# Reshaping a minibinder against a YCII-related protein

The starting design is a helical minibinder of 86 residues, modelled against a bacterial YCII-related domain-containing protein.

Starting design: SLSPALQEVLDTFRELMEAGEEEEAFEYLMDMIEEYADSDPEELMELRDEAQRVAEENADDVEENMMDFDFFLAYIIGENRQRAAQ

Target: MENFMIAYYGGNQPSSKEEAMAQMGKWKTWVEGLGKIIVNPGTPLPISKIVTSTSVEVDNDPNAMKGFAVVRAESIEAAIEIAKSDPFLENGGKIRVSQMIEMT

Predicted complex (target, then binder):
């Protein structure tokens, strides 16, 4: 069993509070169905900055990572199947699946 | 630091939490970030962090209410960024 980062990109902003709460409901159901597979159920990243050796800038790039989750799976292929079931994909979202290496 | 308006929101949230009115407190907090949605996103995040501390000091097992609030806060901030980009 390995850990895989599920990185969220894109996706349409919900058109209303009602749609946002409905999307949250689908996400909560999806997380509950995965149970112990979920290591980190999802962390929104609403504020980002880009740091260089000479600057700090607010990151307003619409292509920036919007959030992430961490799941356990037996392989990257299994992690991809988990990602395919994520309701984030229903709204024009994209997911980057990356195997994590535990550093000791 | 919080603006006077957001500090008042935090103070009211604290009073409700101290009174044991957790559900009412979180409903109020969600209404207020919607009302103050045009605030600096970093200030809204500061309010979020302070509210979490208040909630953990006054109740057990606030995780579901914090998760609902965090999801809604992310929506509010995302809405503002989309508007600013148009």
């Amino acid at each position: 069993m390995e850990n895989f980062m599920i990185a969220y990109y894109g996706g349409n902003q919900p058109s209303s509070k009602e749609e946002a709460m409905a999307q949250m409901g689908k996400w909560k159901t999806w997380v509950e169905g995965l149970g112990k597979i979920i290591v980190n159920p999802g962390t929104p990243l609403p504020i980002s900055k880009i740091v260089t050796s000479t600057s700090v800038e607010v990151d307003n790039d619409p292509n920036a990572m919007k959030g992430f989750a961490v799941v356990r799976a037996e392989s990257i292929e299994a992690a991809i199947e988990i990602a395919k079931s994520d309701p984030f994909l229903e709204n024009g979202g994209k997911i980057r699946v990356s195997q994590m290496i535990e550093m000791t | 630091s919080l603006s006077p308006a957001l500090q008042e929101v935090l103070d009211t949230f604290r009073e409700l939490m101290e009174a044991g009115e957790e559900e009412e407190a979180f409903e109020y907090l969600m209404d207020m970030i919607e009302e103050y949605a045009d605030s600096d996103p970093e200030e809204l995040m500061e309010l979020r962090d302070e509210a979490q501390r208040v909630a953990e000091e006054n109740a057990d097992d606030v995780e579901e209410n914090m998760m609902d609030f965090d999801f809604f806060l992310a929506y509010i901030i995302g809405e503002n960024r989309q508007r600013a980009a148009q």

Binder helix 4 supplies most of the interface. It lies along a target helix bearing K17, M24 and K28 and reaches the target loops around Q13 and P46. Binder helix 3 meets target I47 and K49, while helix 2 forms a salt bridge to target K17.

Every structure and effect described here is computed rather than measured, and rests on how a prediction model rates the interface. Each mutant is built from and compared with the incumbent, the best design so far.

## M45E, M67D and A74E

Three nonpolar binder residues become acidic: M45 in helix 3, which rests on target I47, and M67 and A74 in helix 4, which cover target W27, K28 and P44.

The mutant ranks far worse and cannot be placed reliably on the target. Burying charges against nonpolar surfaces is a likely cost, though no single swap can be blamed.

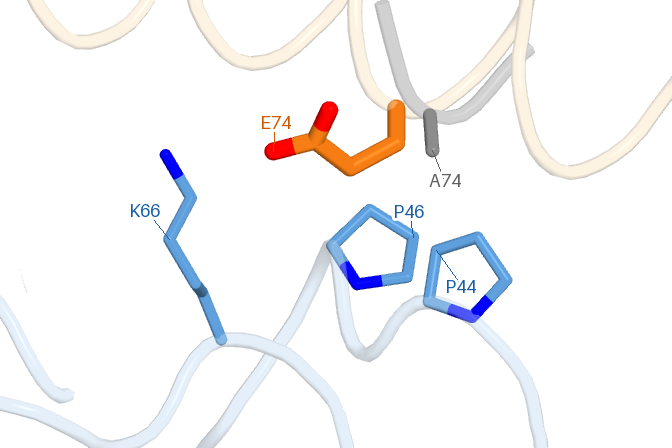
A74E near target P44, P46 and K66, with the old side chain gray, the new one orange and target residues blue. Throughout, dashed lines are the polar contacts of just the one model drawn; the text counts only contacts that most of the models share.

## E64S and E79A

In binder helix 4, E64 forms a salt bridge with target K28, and E79 grazes target Q13 and P14.

Predicted affinity is essentially unchanged, so the incumbent stays. S64 hydrogen-bonds to target K28, which may compensate for the lost charge pair, and A79 remains at the fringe of target Q13.

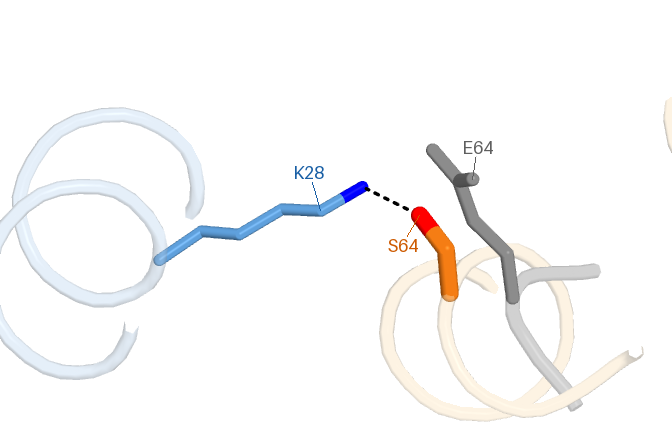
E64S beside target K28.

## M45Y, D68I and E79N

Binder M45 contacts target I47, and E79 skims the target's Q13 loop. D68, in helix 4, both leans on target M24 and pairs with target K28.

Together these swaps are predicted to be harmful, and no dependable pose emerges. Isoleucine cannot keep the salt bridge and tyrosine may crowd its site, but these effects cannot be separated.

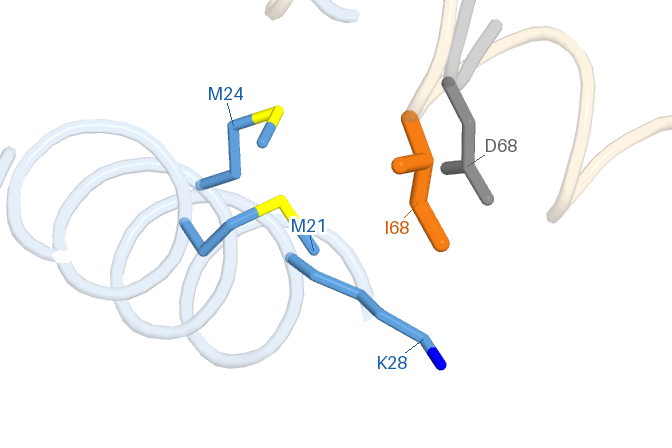
D68I with target M21, M24 and K28.

## D68V, F72E and I77L

All three swaps fall in binder helix 4, where D68 engages target M24 and K28, F72 lies against target K17, and I77 meets target P46.

This mutant ranks worse, with its placement uncertain. Both mutants lacking D68 have lost ground, which suggests that its salt bridge matters, although each carries other changes.

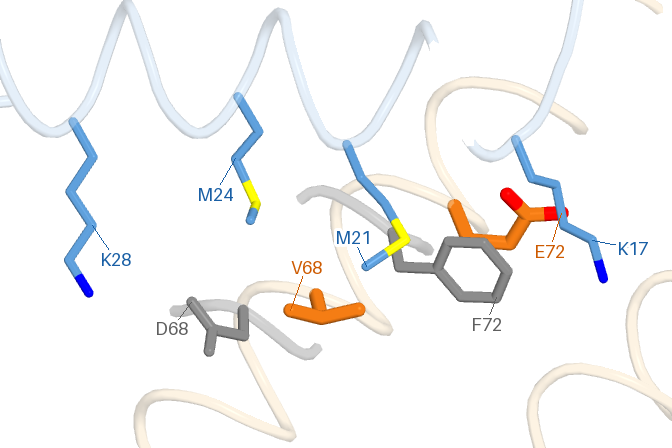
D68V and F72E with target K17, M21, M24 and K28.

## E64S and F71A

Binder E64, a partner of target K28, again becomes serine. F71, whose ring lies on target Q23 and M24 midway along helix 4, shrinks to alanine.

The pair ranks better and becomes the incumbent. S64 hydrogen-bonds to target K28, and A71 still touches target M24. Binder D68 shifts its packing from target M24 to M21, while binder D70 and A74 gain target P44 and P46, respectively.

Removing the ring may let the helix settle more closely. The earlier neutral result with E64S points toward F71A, though it is never tested alone.

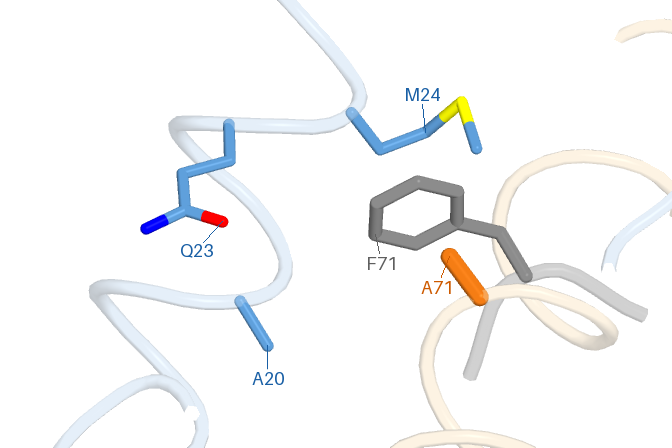
F71A facing target A20, Q23 and M24.

## E43Q, M67Q and R81K

Binder E43, in helix 3, has no lasting target contact. M67 now touches target W27, K28 and P41, and R81, late in helix 4, hydrogen-bonds to target N60 and the backbone of target P46.

Predicted affinity is lower. Q67 only brushes target M24 and K28, K81 keeps just the backbone bond, and binder D70 leaves target P44. Several small losses may add up.

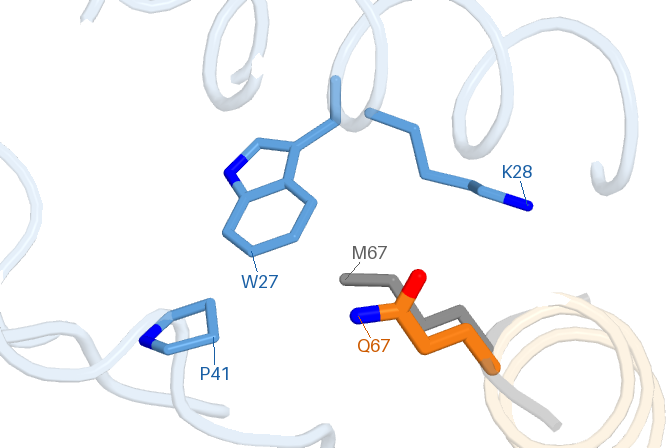
M67Q near target W27, K28 and P41.

## I33L, M67Q and E79A

Binder I33, in helix 2, does not engage the target. M67 sits against target W27, K28 and P41, while E79 hydrogen-bonds to target Q13 in this incumbent.

The combination ranks far worse and yields no trustworthy pose. Disturbing two separate contact points on helix 4 could be responsible, as could altered packing within the binder.

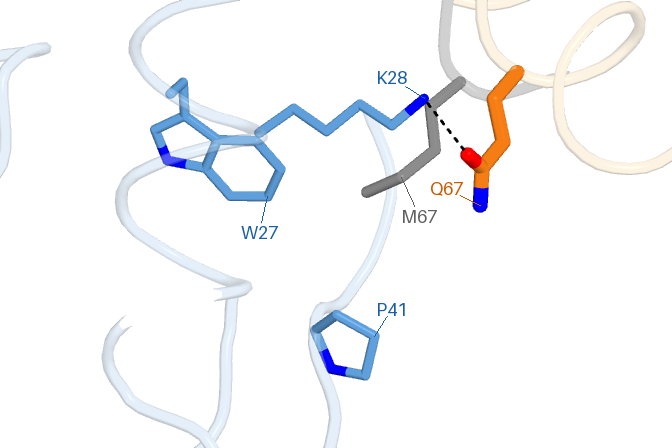
M67Q alongside target W27, K28 and P41.

## E42W, M45I and F72W

In binder helix 3, E42 pairs with target K49 and M45 touches target I47. In helix 4, F72 covers target K17 and M21.

These swaps are predicted to be harmful. W42 trades the salt bridge for packing against target I47 and K49, and I45 keeps its partner. W72 spreads over target S16, K17 and A20, while binder Y75 loses contacts with target Q13, S16 and K17. The larger ring may be displacing its own neighbour.

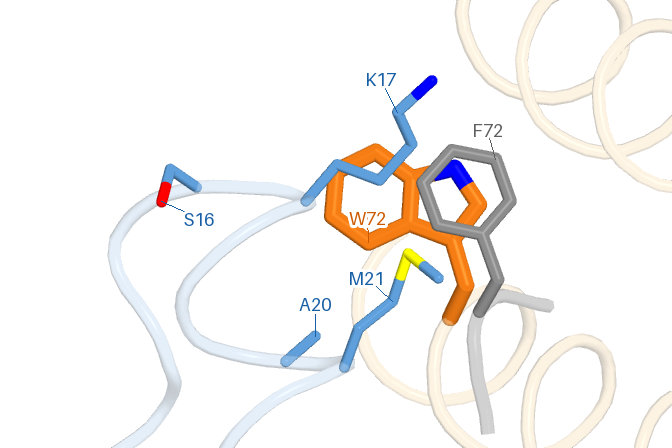
F72W among target S16, K17, A20 and M21.

## M67Q, F72V and R81K

Binder F72, on target K17 and M21, now becomes valine. The other swaps again replace M67, on target W27, K28 and P41, and R81, bonded to target P46 and N60.

Predicted affinity is higher, and all three swaps carry forward. V72 retains both of the ring's partners, Q67 settles against target M24 and K28, and K81 holds the backbone of target P46.

M67Q and R81K ranked worse when accompanied by E43Q, so F72V is the likeliest source of the difference. A compact side chain may let the two helices fit together more easily.

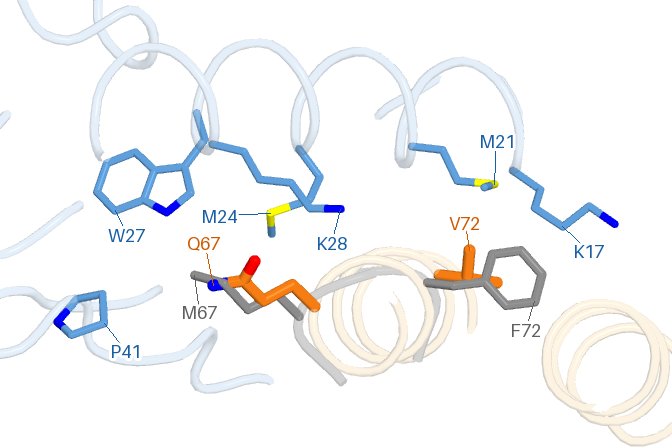
M67Q and F72V with target K17, M21, M24, W27, K28 and P41.

## M45Y, S64Y and Y75S

Binder M45 touches target I47, and S64 hydrogen-bonds to target K28. Y75, in helix 4, lies across target P14 through K17 and A20, with a backbone hydrogen bond to target Q13.

The mutant ranks far worse. S75 keeps only target Q13 and P14, Y64 finds no stable partner, and binder D68 loses its salt bridge, although Y45 adds target P46. Losing the broad footprint of Y75 and the grip on target K28 probably both contribute.

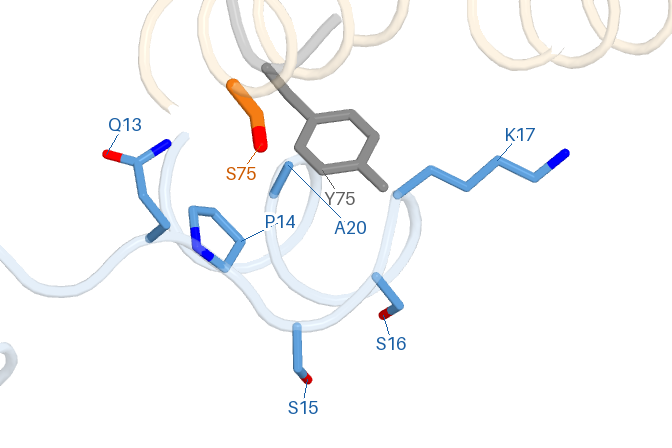
Y75S against target Q13, P14, S15, S16, K17 and A20.

## E22L and E27K

Two glutamates in binder helix 2, neither in sustained contact with the target, become leucine and lysine.

The swaps are predicted to be harmless but bring no gain, so they are not kept. Neither new side chain engages the target, which likely explains why even a charge reversal is tolerated.

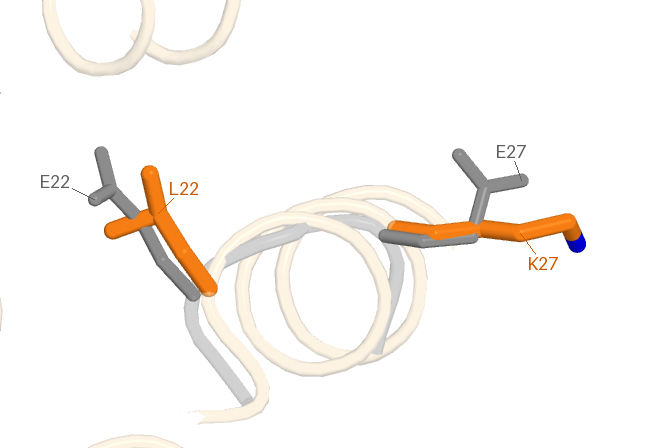
E22L and E27K, with no target residue close enough to draw.

## S64D, V72F and Q82E

Along binder helix 4, S64 bonds to target K28, V72 contacts target K17 and M21, and Q82 just reaches target Q13.

Predicted affinity is much lower. D64 pairs with target K28, F72 keeps valine's partners and E82 rests on target Q13. However, binder E34 loses its salt bridge to target K17, and Q67 leaves target M24. Restored bulk at position 72 may push these contacts apart, though the added acids could also contribute.

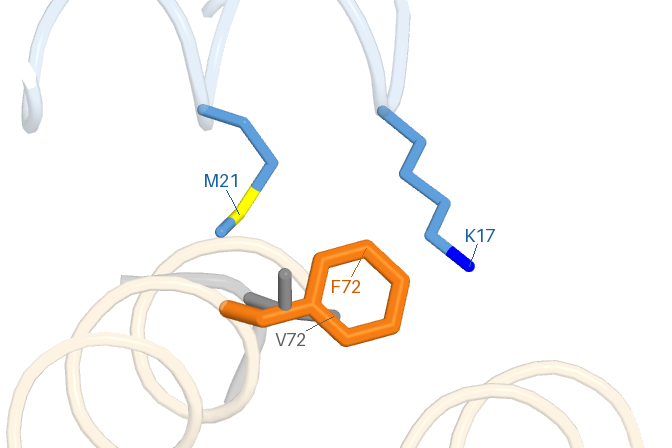
V72F beside target K17 and M21.

## E34Q, E79M and Q82L

Binder E34, in helix 2, lies against target K17 and pairs with its charge. E79 hydrogen-bonds to target Q13, which binder Q82 touches lightly.

This set is predicted to be very harmful, leaving no reliable arrangement of the complex. Glutamine cannot form the salt bridge, and the two nonpolar side chains are poor partners for an amide, so lost polar interactions are a plausible cause.

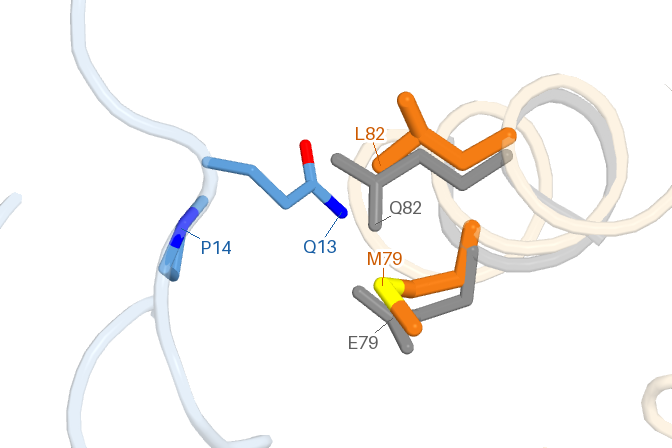
E79M and Q82L near target Q13 and P14, with the mutant laid onto the incumbent's pose.

## M30Q, D31N and N80Q

In binder helix 2, M30 touches target M21 and D31 forms a salt bridge with target K17. N80, in helix 4, has no regular partner on the target.

The mutant ranks better and takes over as incumbent. Q30 still meets target M21, N31 only grazes target K17, and Q80 stays out of the interface, while binder A74 loses target P44. These contacts do not explain the gain.

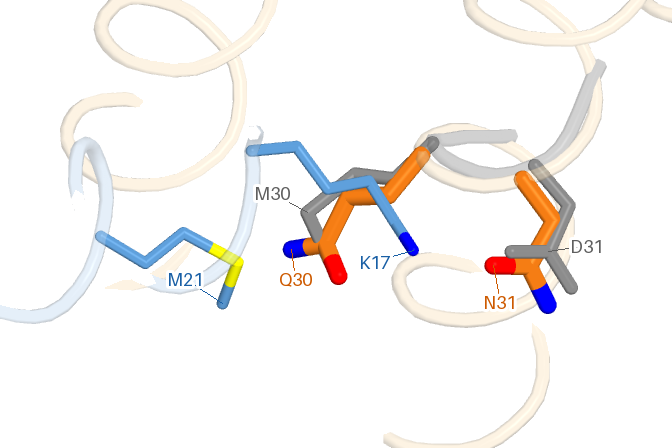
M30Q and D31N with target K17 and M21.

## Q30M, E50L and E79A

Binder Q30, on target M21, reverts to methionine. E50 in helix 3 lies outside the interface, and E79 both touches and hydrogen-bonds to target Q13.

The ranking hardly moves, and the incumbent stays. M30 contacts target M21, A79 makes only slight contact with target Q13, and binder M45 gains target P46. Position 30 seems to accept either long, flexible side chain.

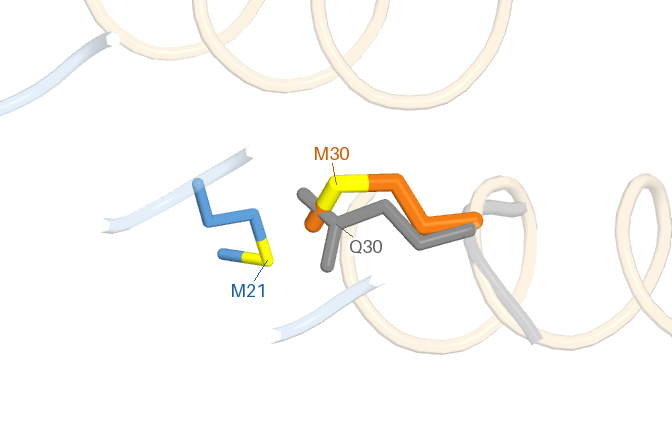
Q30M next to target M21.

## M32Q, E35A and E50L

Binder M32 and E35 belong to helix 2 and E50 to helix 3. None makes persistent contact with the target.

Predicted affinity is about the same, and the swaps are dropped. Binder M45 again picks up target P46, but the new side chains remain off the interface, probably why they matter little.

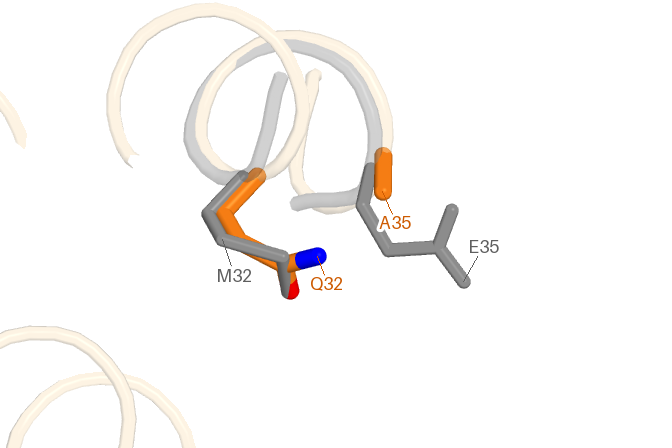
M32Q and E35A, with no target residue near enough to show.

## E63Q, V72L and I77E

In binder helix 4, E63 has no stable target partner, V72 sits on target K17 and M21, and I77 covers target P46 and I47.

The mutant ranks far worse. Q63 brushes target P41, L72 keeps only target K17, and E77 keeps only target P46. Binder Q30 and Q67 also lose target M21 and M24, respectively. A charge on a nonpolar patch and extra bulk at position 72 are both plausible causes.

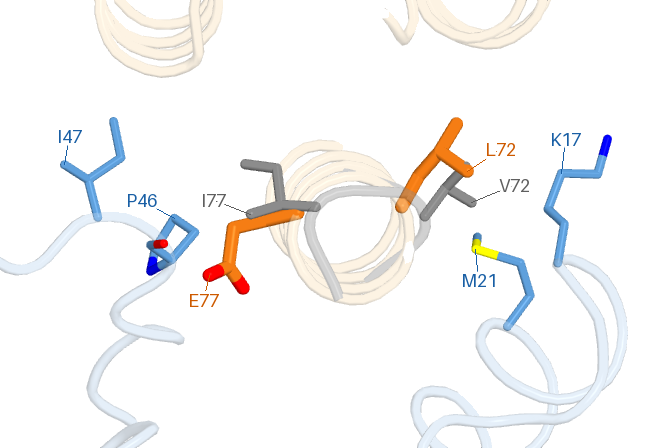
V72L and I77E with target K17, M21, P46 and I47.

## The resulting design

The best design carries M30Q, D31N, E64S, M67Q, F71A, F72V, N80Q and R81K. It ranks far better than the start, and its interface is predicted with confidence.

Final sequence: SLSPALQEVLDTFRELMEAGEEEEAFEYLQNMIEEYADSDPEELMELRDEAQRVAEENADDVESNMQDFDAVLAYIIGEQKQRAAQ

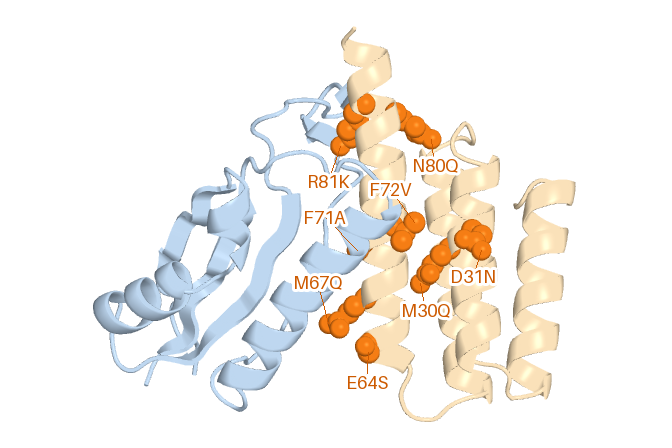
The whole final complex, with the target pale blue, the binder pale orange and side chains that differ from the start as orange spheres.

## What this target wants from a binder

Because the swaps come in groups, preferences at single positions are inferences. The predictions favor compact nonpolar residues where binder helix 4 meets the target helix: A71 against target M24, and V72 against target K17 and M21. They favor keeping a large ring at binder Y75, which spans the neighbouring target loop, and nonpolar P41, M45 and I77 on the binder over the patch formed by target P46 and I47.

Around this core, the favored design uses polar partners. Binder E34, E42 and D68 pair with target K17, K49 and K28, respectively. Binder S64 hydrogen-bonds to target K28, and K81 to the backbone of target P46, while the flexible Q30 and Q67 lie along the target helix. Binder E79 bonds to target Q13, although alanine is tolerated there in some combinations.

The predictions disfavor combinations that put acids on the nonpolar patches, enlarge position 72 beyond valine, remove the Y75 ring, or take the charge from E34 or D68. Swaps confined to positions outside the interface make little predicted difference.